# Changing a nanobody against MraZ

The target was the bacterial transcriptional regulator MraZ: MFIGEYQHNLDAKKRLAIPAKFRKELGKDAILTRGLDNCLFVFPSEQWKDLATKLGQNPGRSYTRLLLSGASEVDFDSLGRILVPDNLKDYAGLKKETVIIGVLNRLEIWDAKKWNNYKLNLEKDSDKVAEKLEELGII

The starting nanobody (both chains are numbered sequentially): QVQLQESGGGLVQAGGSLRLSCAASGNVFDIFFIGWYRQAPGKEREFVAGILLDFIDYADSVKGRFTISRDNAKNTVYLQMNSLKPEDTAVYYCAALTALTSEWYWGQGTQVTVSS

Backbone model:
Amino acid sequence: MFIGEYQHNLDAKKRLAIPAKFRKELGKDAILTRGLDNCLFVFPSEQWKDLATKLGQNPGRSYTRLLLSGASEVDFDSLGRILVPDNLKDYAGLKKETVIIGVLNRLEIWDAKKWNNYKLNLEKDSDKVAEKLEELGII
Amino acid sequence: QVQLQESGGGLVQAGGSLRLSCAASGNVFDIFFIGWYRQAPGKEREFVAGILLDFIDYADSVKGRFTISRDNAKNTVYLQMNSLKPEDTAVYYCAALTALTSEWYWGQGTQVTVSS
């Protein structure tokens, strides 16, 4: 279960440290892929494999190709960092400052400015946020 | 837990157009995939169009004629069906796969009938 918000910088070699708390929940490696609202999603590799299997139950061959082409397996280096591929960095508009958030089933990696703007819009939809938290059992 | 409700089905002449809507509610943040399937009488349910995160795909039989789109503010997915053919006649189902529990959720379906 992923909960929290952490600021980290993308270094000159496009590496990003993942908080140790989140690395414990991700396990040995992870899947980095395009997310909604021009952020990146990070899933545990086993959860990703389960999703791919479930997609195959409902004519999933096209989606297997989509999963493979849009996702990158990433390993943690000795300092707990992942390498963000150029195509994903560009998709999410990541600059130096990033925010890593836990949203129960996944991590999200945001450009810091973009995340702050998204939070302002989320405040406009406060009823939806409260409903989401009730559904997750947080409140 | 996700609830899906389709609308927009009906009777249309060949060459015509329809737009289907799928309103999603409940735990919508957890939707990994959402899309449209269809089932004609006596046939197996088949994929029509879907959105996997931000990737869109279509079945070969509908490519160029159907367009899937999403309105995140309304948590609604649309299927614009143009140049309809009698073989497009089916019950159209909205379906979603959730990431946290890896479970499929299905709407009740909406009938599309294309007359010649």
């Amino acid at each position: 279960m992923f909960i929290g918000e952490y600021q980290h910088n993308l270094d000159a070699k496009k590496r990003l440290a993942i908080p140790a708390k989140f690395r414990k929940e991700l396990g040995k490696d992870a899947i980095l892929t395009r997310g909604l609202d021009n952020c990146l999603f990070v899933f545990p590799s086993e959860q990703w494999k389960d999703l791919a299997t479930k997609l195959g139950q409902n004519p999933g061959r096209s989606y297997t190709r989509l999963l493979l082409s849009g996702a990158s397996e990433v390993d943690f280096d000795s300092l707990g960092r992942i390498l963000v591929p150029d195509n994903l960095k560009d998709y999410a508009g990541l600059k130096k400052e990033t925010v890593i958030i836990g949203v129960l089933n996944r991590l999200e990696i945001w450009d810091a400015k973009k995340w702050n703007n998204y939070k302002l819009n989320l405040e406009k939809d406060s009823d939806k946020v409260a409903e989401k938290l009730e559904e997750l059992g947080i409140i | 837990q996700v609830q899906l409700q389709e609308s927009g089905g009906g009777l249309v002449q060949a060459g015509g157009s329809l737009r289907l809507s799928c309103a999603a509610s409940g735990n919508v943040f957890d939707i990994f995939f959402i899309g449209w399937y269809r089932q004609a009488p006596g046939k197996e349910r088949e994929f029509v169009a879907g959105i996997l995160l931000d990737f869109i795909d279509y079945a070969d039989s509908v490519k160029g004629r159907f367009t899937i789109s999403r309105d995140n503010a309304k948590n609604t997915v649309y299927l614009q069906m143009n140049s309809l053919k009698p073989e497009d006649t089916a019950v159209y189902y909205c379906a979603a796969l959730t990431a946290l529990t890896s479970e499929w959720y299905w709407g009740q379906g909406t009938q599309v009938t294309v007359s010649s």

All structures and outcomes here are computed predictions, untested by experiment.

1. The first design combined F32L in CDR1 with L52G and L53A in CDR2. The nanobody's Phe32 had rested against MraZ's Trp48, Leu51 and Leu67, its Leu52 against Leu55, Tyr63 and Leu67, and its Leu53 against Phe41. The design underperformed the start in silico and was dropped. The pose shifted, with Leu32 keeping only target Leu51, Gly52 making no lasting contact and Ala53 meeting target Leu36. Removing so much hydrophobic surface probably hurt, though no single change could be blamed.

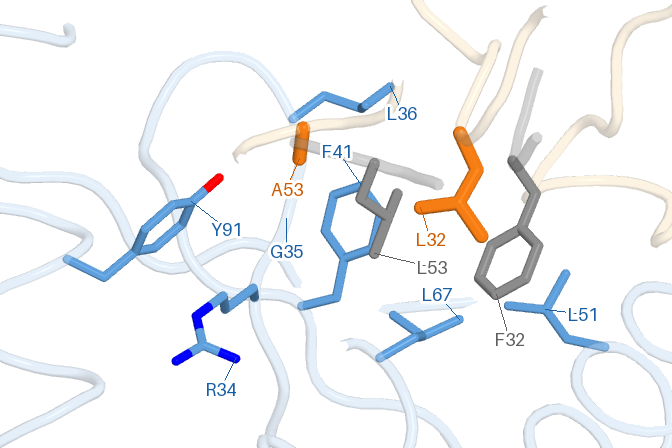
F32L and L53A near target Leu36, Phe41 and Leu51, with old side chains gray, new ones orange and target residues blue. The close-ups each come from a single predicted structure, whose polar contacts are dashed; the text follows the consensus of the predictions, so the two can differ.

2. Next came F33I, L53W and T98I. The binder's Phe33 had touched target Leu55 and Tyr63, Leu53 had touched Phe41, and Thr98 had grazed Leu51. The score was about level, so the start was retained. Ile33 and Ile98 kept their predecessors' partners, while Trp53 lay against target Arg34, Leu66 and Leu67 in a shifted pose. Gains and losses may have cancelled.

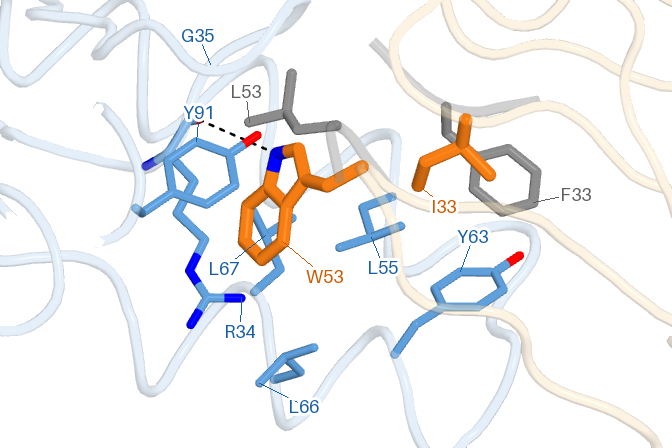
L53W and F33I beside target Arg34, Leu55, Tyr63, Leu66 and Leu67.

3. D57T replaced a CDR2 aspartate that hydrogen-bonded to target Ser62. It made no real difference in silico and was not kept. Thr57 nestled against MraZ's Ser62 and Tyr63, perhaps making up in packing for the lost bond.

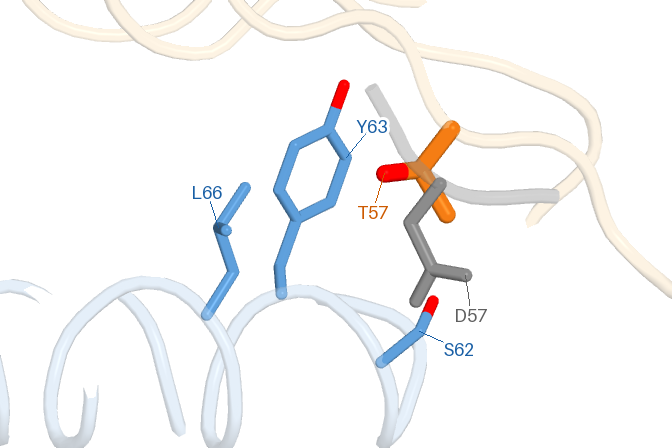
D57T beside target Ser62, Tyr63 and Leu66.

4. D54E lengthened a CDR2 side chain that touched and hydrogen-bonded to target Tyr91. This design tied with the start, which stayed in place. Glu54 preserved the bond and added a salt bridge to target Arg34, but the binder's Phe55 lost contact with that arginine, possibly offsetting the gain.

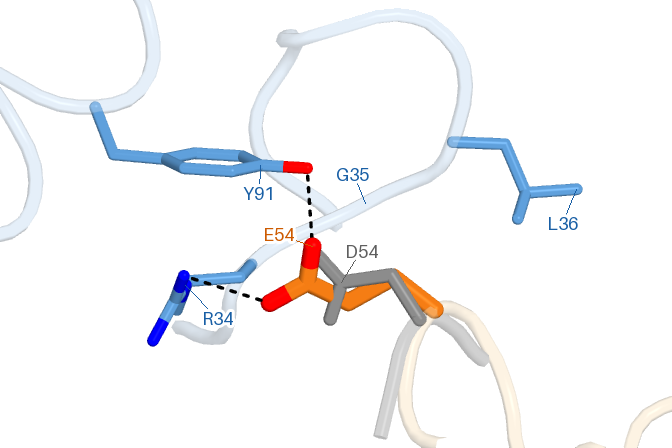
D54E near target Arg34 and Tyr91.

5. In CDR3, S102A removed the hydroxyl from a serine whose backbone hydrogen-bonded to target Lys54. The score hardly moved, and the change was left behind. Ala102 made the same backbone bond, suggesting that the hydroxyl had contributed little.

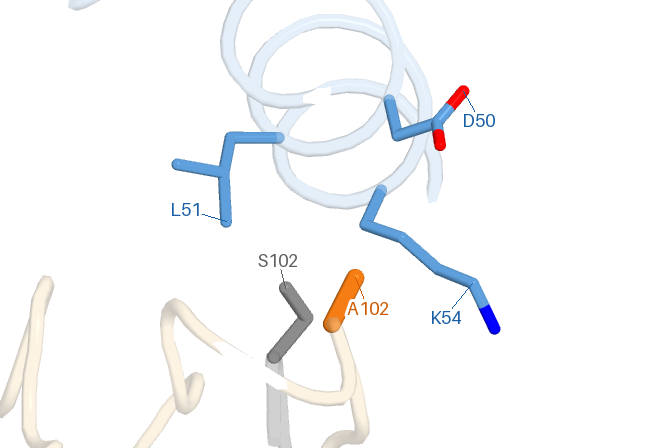
S102A near target Asp50, Leu51 and Lys54.

6. L97Y changed a CDR3 leucine that lay against Leu51, Lys54 and Leu55 on an MraZ helix. The design outperformed the start in silico and became the best design so far. Tyr97 kept that packing and added hydrogen bonds to the backbone of target Leu51 and Leu55. A ring tipped with a hydroxyl likely suited a surface offering both greasy side chains and backbone partners. The pose also shifted, bringing binder Asp30 into a salt bridge with target Arg106, Phe32 onto Phe41, and Leu53 onto Arg34.

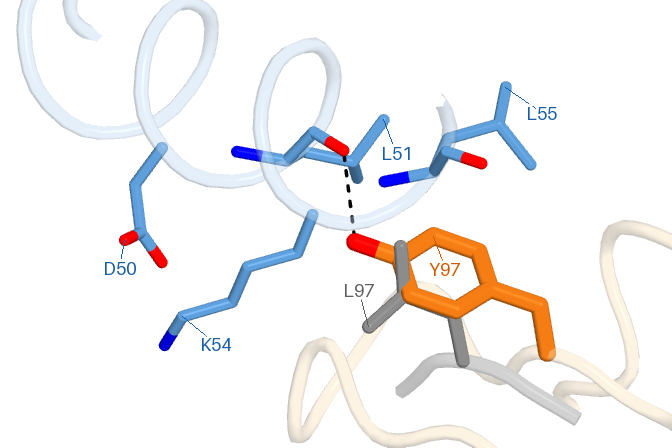
L97Y against target Leu51, Lys54 and Leu55.

7. A99V enlarged a CDR3 alanine whose backbone now hydrogen-bonded to target Asn105. It ran even with the best design so far and was not adopted. Val99 held the bond and reached target Phe41, Phe43 and Leu51. However, the binder's Phe32 came away from Leu51, so contact may simply have been redistributed.

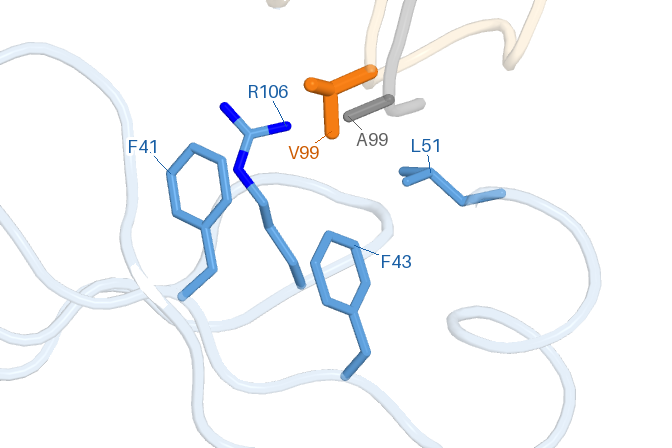
A99V near target Phe41, Phe43, Leu51 and Arg106.

8. F33Y, D54K and D57Q were tried together. On the binder, Phe33 had leaned on target Tyr63, Asp54 had brushed Asn38 and Tyr91, and Asp57 had hydrogen-bonded to Ser62. The result was far inferior by the score and was discarded. No reliable binding arrangement emerged, leaving no new contacts to inspect. A lysine near target Arg34 might have been repelled, but any of the changes could have been responsible.

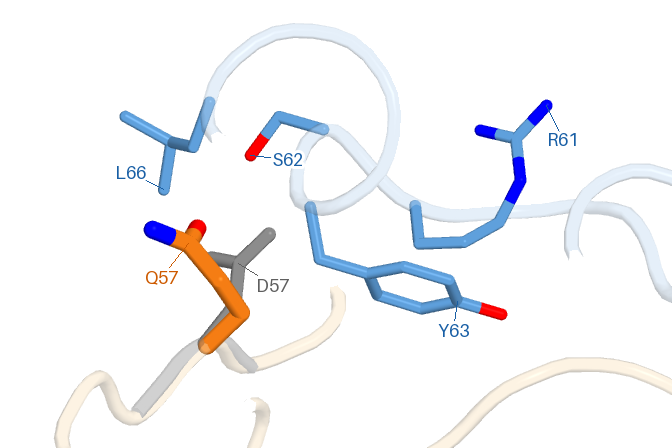
D57Q, laid onto the earlier design's pose, beside target Arg61, Ser62 and Tyr63.

9. F32L returned on its own, replacing a CDR1 ring that now contacted target Phe41, Leu51 and Leu67. This design was superior by the score and took over as the best design so far. Leu32 only skimmed target Leu36, Phe41 and Leu51, so added contact did not explain the gain. Perhaps the smaller side chain fitted the pose adopted with Tyr97 more comfortably. The first design had carried the same change, a reminder that a group's result says little about each member.

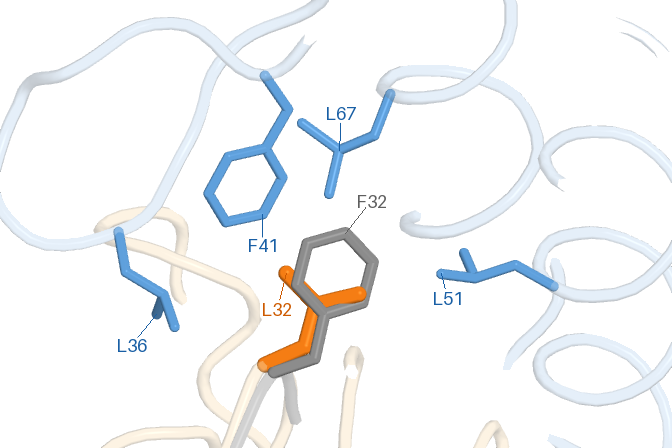
F32L among target Leu36, Phe41, Leu51 and Leu67.

10. A99V was then tried alongside Leu32 and Tyr97, with the binder's Ala99 still bonded through its backbone to target Asn105. Again the score was essentially unchanged, and alanine stayed. Val99 kept the bond and touched target Phe41, Phe43, Leu51 and Arg106. The salt bridge from binder Asp30 to Arg106 disappeared, which may have balanced the extra packing.

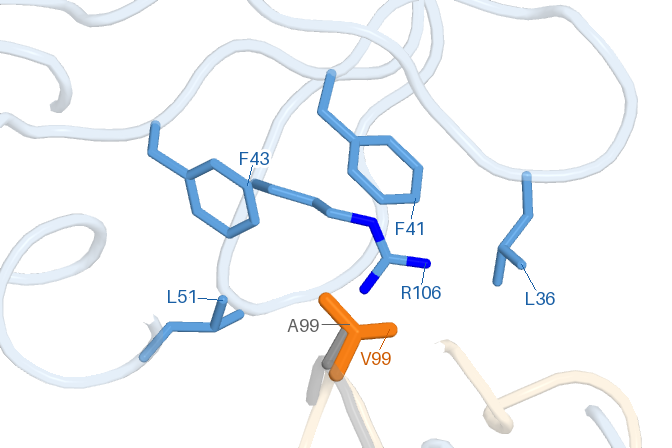
A99V beside target Phe41, Phe43, Leu51 and Arg106.

11. L53S put a small polar residue in CDR2, where leucine had covered target Arg34, Gly35 and Leu36. It underperformed the best design so far by a wide margin in silico and was set aside. Ser53 made only glancing contact with those residues and target Tyr91. This stretch of MraZ strand seemed to need hydrophobic bulk, consistent with the earlier combinations, in which tryptophan was tolerated and alanine accompanied a decline.

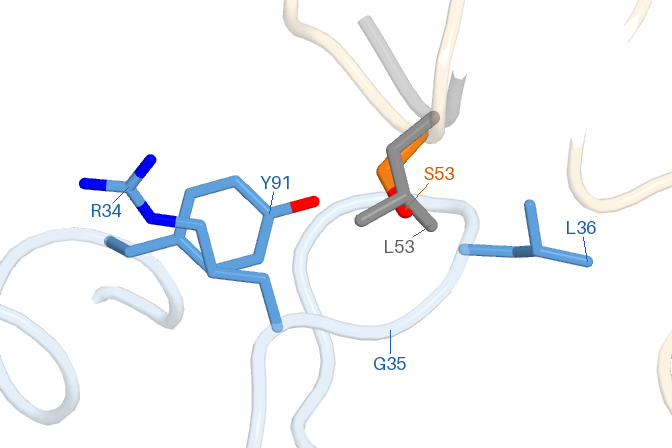
L53S near target Arg34, Gly35, Leu36 and Tyr91.

12. F33L exchanged the CDR1 ring resting on target Tyr63 for an aliphatic side chain. By the score it was greatly inferior, so phenylalanine remained. Leu33 still touched Tyr63, but the binder's framework Tyr37 lost its hydrogen bond to that residue. Leucine's shape may have unsettled the packing there. Losing the ring was not a sufficient explanation, since isoleucine had been tolerated in the second design.

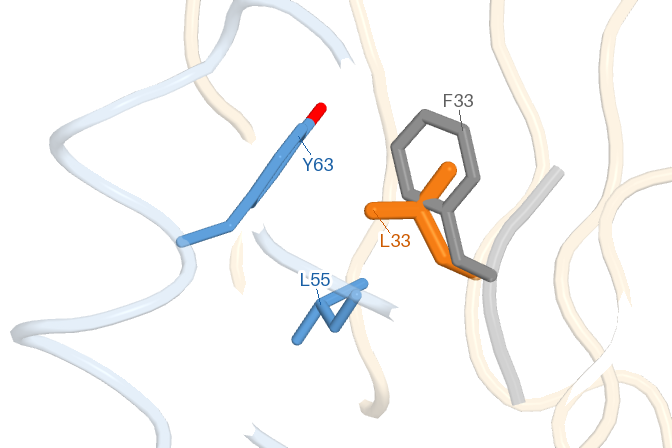
F33L beside target Leu55 and Tyr63.

13. D30G, L52K and L100M altered every CDR at once. The binder's Asp30 had formed a salt bridge with target Arg106, and Leu52 had touched Tyr63. Leu100 had lain against Leu104 and Asn105, bonding to the latter through its backbone. The design severely underperformed in silico and was abandoned. The complex could not be modelled with confidence. Placing a charge at the hydrophobic position 52 was a plausible cause, but the changes were not separated.

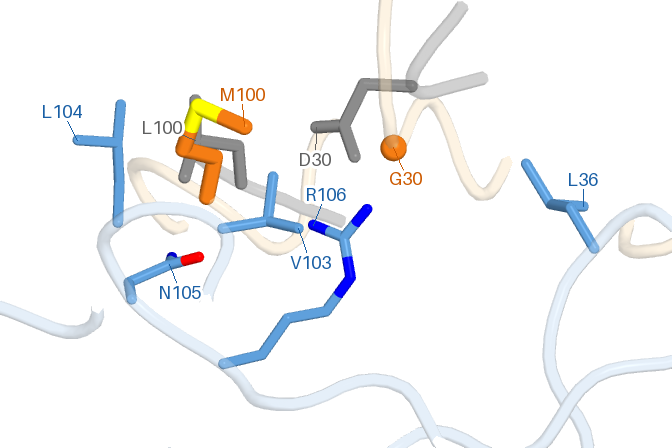
L100M and D30G near target Leu104, Asn105 and Arg106.

14. D57I swapped the CDR2 aspartate bonded to target Ser62 for a purely hydrophobic residue. It proved far inferior to the best design so far by the score and went no further. The prediction gave no dependable pose. Since threonine had been tolerated, albeit in the starting design, a small polar side chain probably mattered more beside this MraZ loop than the charge itself.

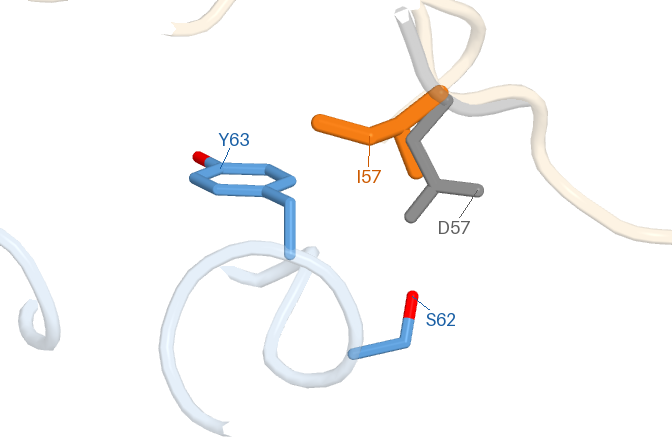
D57I, laid onto the earlier design's pose, beside target Ser62 and Tyr63.

15. L52H introduced a polar ring where the CDR2 leucine met target Tyr63. The design underperformed in silico, and leucine was retained. His52 still reached Tyr63, while the binder's Phe55 lost contact with target Arg34. A nonpolar side chain likely suited this spot better, in keeping with the poorer combinations containing glycine or lysine.

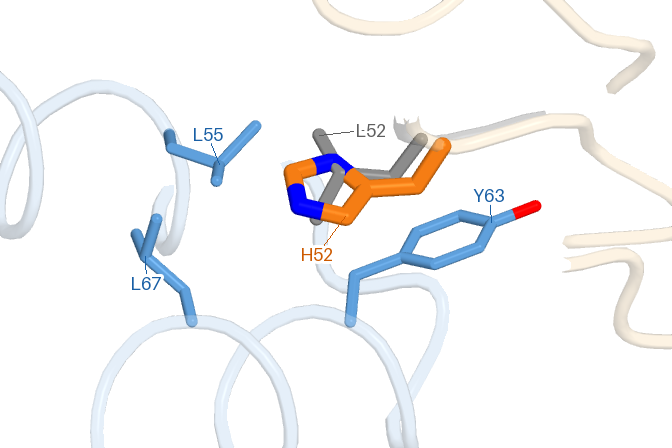
L52H near target Leu55, Tyr63 and Leu67.

16. F33V, A99V and L100Q came as a set. The binder's Phe33 had rested on target Tyr63, Ala99 and Leu100 had made backbone bonds to Asn105, and Leu100 had also touched Leu104 and Asn105. The set outperformed the best design so far in silico and replaced it. Val33 stayed on Tyr63, Val99 reached target Phe41, Phe43 and Arg106, and Gln100 added a hydrogen bond to Asn105 while the backbone bonds survived. Elsewhere, binder Asp57 gained a bond to the backbone of target Arg61, and Asp30 lost its salt bridge. Glutamine's amide may have complemented the target asparagine, and valine at 33 shares the beta branching of the tolerated isoleucine. A99V alone had been neutral, but credit could not be assigned to any one change.

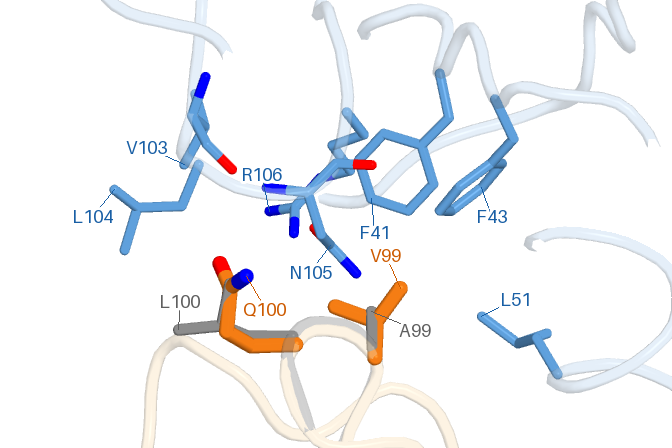
L100Q and A99V beside target Phe41, Phe43, Leu104, Asn105 and Arg106.

17. W104Y changed a CDR3 tryptophan that hydrogen-bonded to the backbone of target Lys54 and lay against Leu55 and Asn58. The score showed it to be much inferior, and tryptophan stayed. Tyr104 kept the packing but bonded to the backbone of Leu55 instead. The binder's Phe47 and Asp57 lost packing against target Arg61, and Phe55 left Tyr63. The larger indole, with its differently placed donor, may have helped seat the wider interface.

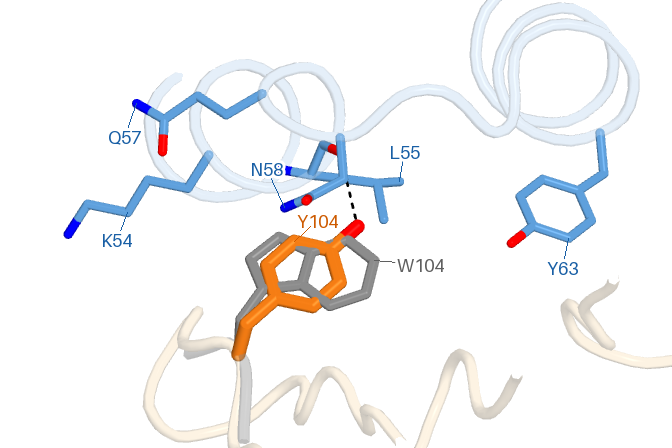
W104Y near target Lys54, Leu55 and Asn58.

The best design overall was the sixteenth, carrying F32L, F33V, L97Y, A99V and L100Q. It was far superior to the start by the score, with a confidently predicted interface.

Its sequence was: QVQLQESGGGLVQAGGSLRLSCAASGNVFDILVIGWYRQAPGKEREFVAGILLDFIDYADSVKGRFTISRDNAKNTVYLQMNSLKPEDTAVYYCAAYTVQTSEWYWGQGTQVTVSS

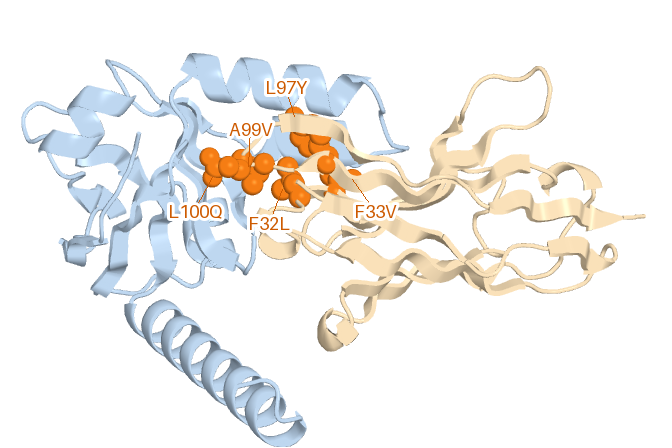
The whole final complex, with the target pale blue, the binder pale orange and side chains that differ from the start as orange spheres.

Against MraZ's Leu51, Lys54 and Leu55 helix, the predictions favored large aromatics able to hydrogen-bond to the backbone: the binder's Tyr97 and Trp104. Around target Tyr63 they favored nonpolar packing from Val33, Leu52 and Phe55, supported by framework Tyr37 and Phe47. Binder position 53 needed hydrophobic bulk over target Arg34 to Leu36, while position 32 did better with leucine than phenylalanine once Tyr97 was present.

Polar partners suited the target's loops. The binder's Asp57 bonded to the backbone from Arg61 to Tyr63, Asp60 paired with Arg61, and Gln100 bonded to Asn105. Beside it, Val99 covered target Phe41 and Phe43, though the benefits of Val33, Val99 and Gln100 appeared only as a set.

The predictions argued against leucine at binder position 33, histidine at 52, serine at 53, isoleucine at 57 and tyrosine at 104. They also cautioned against lysine at 52 or 54, although those were tested only in combination.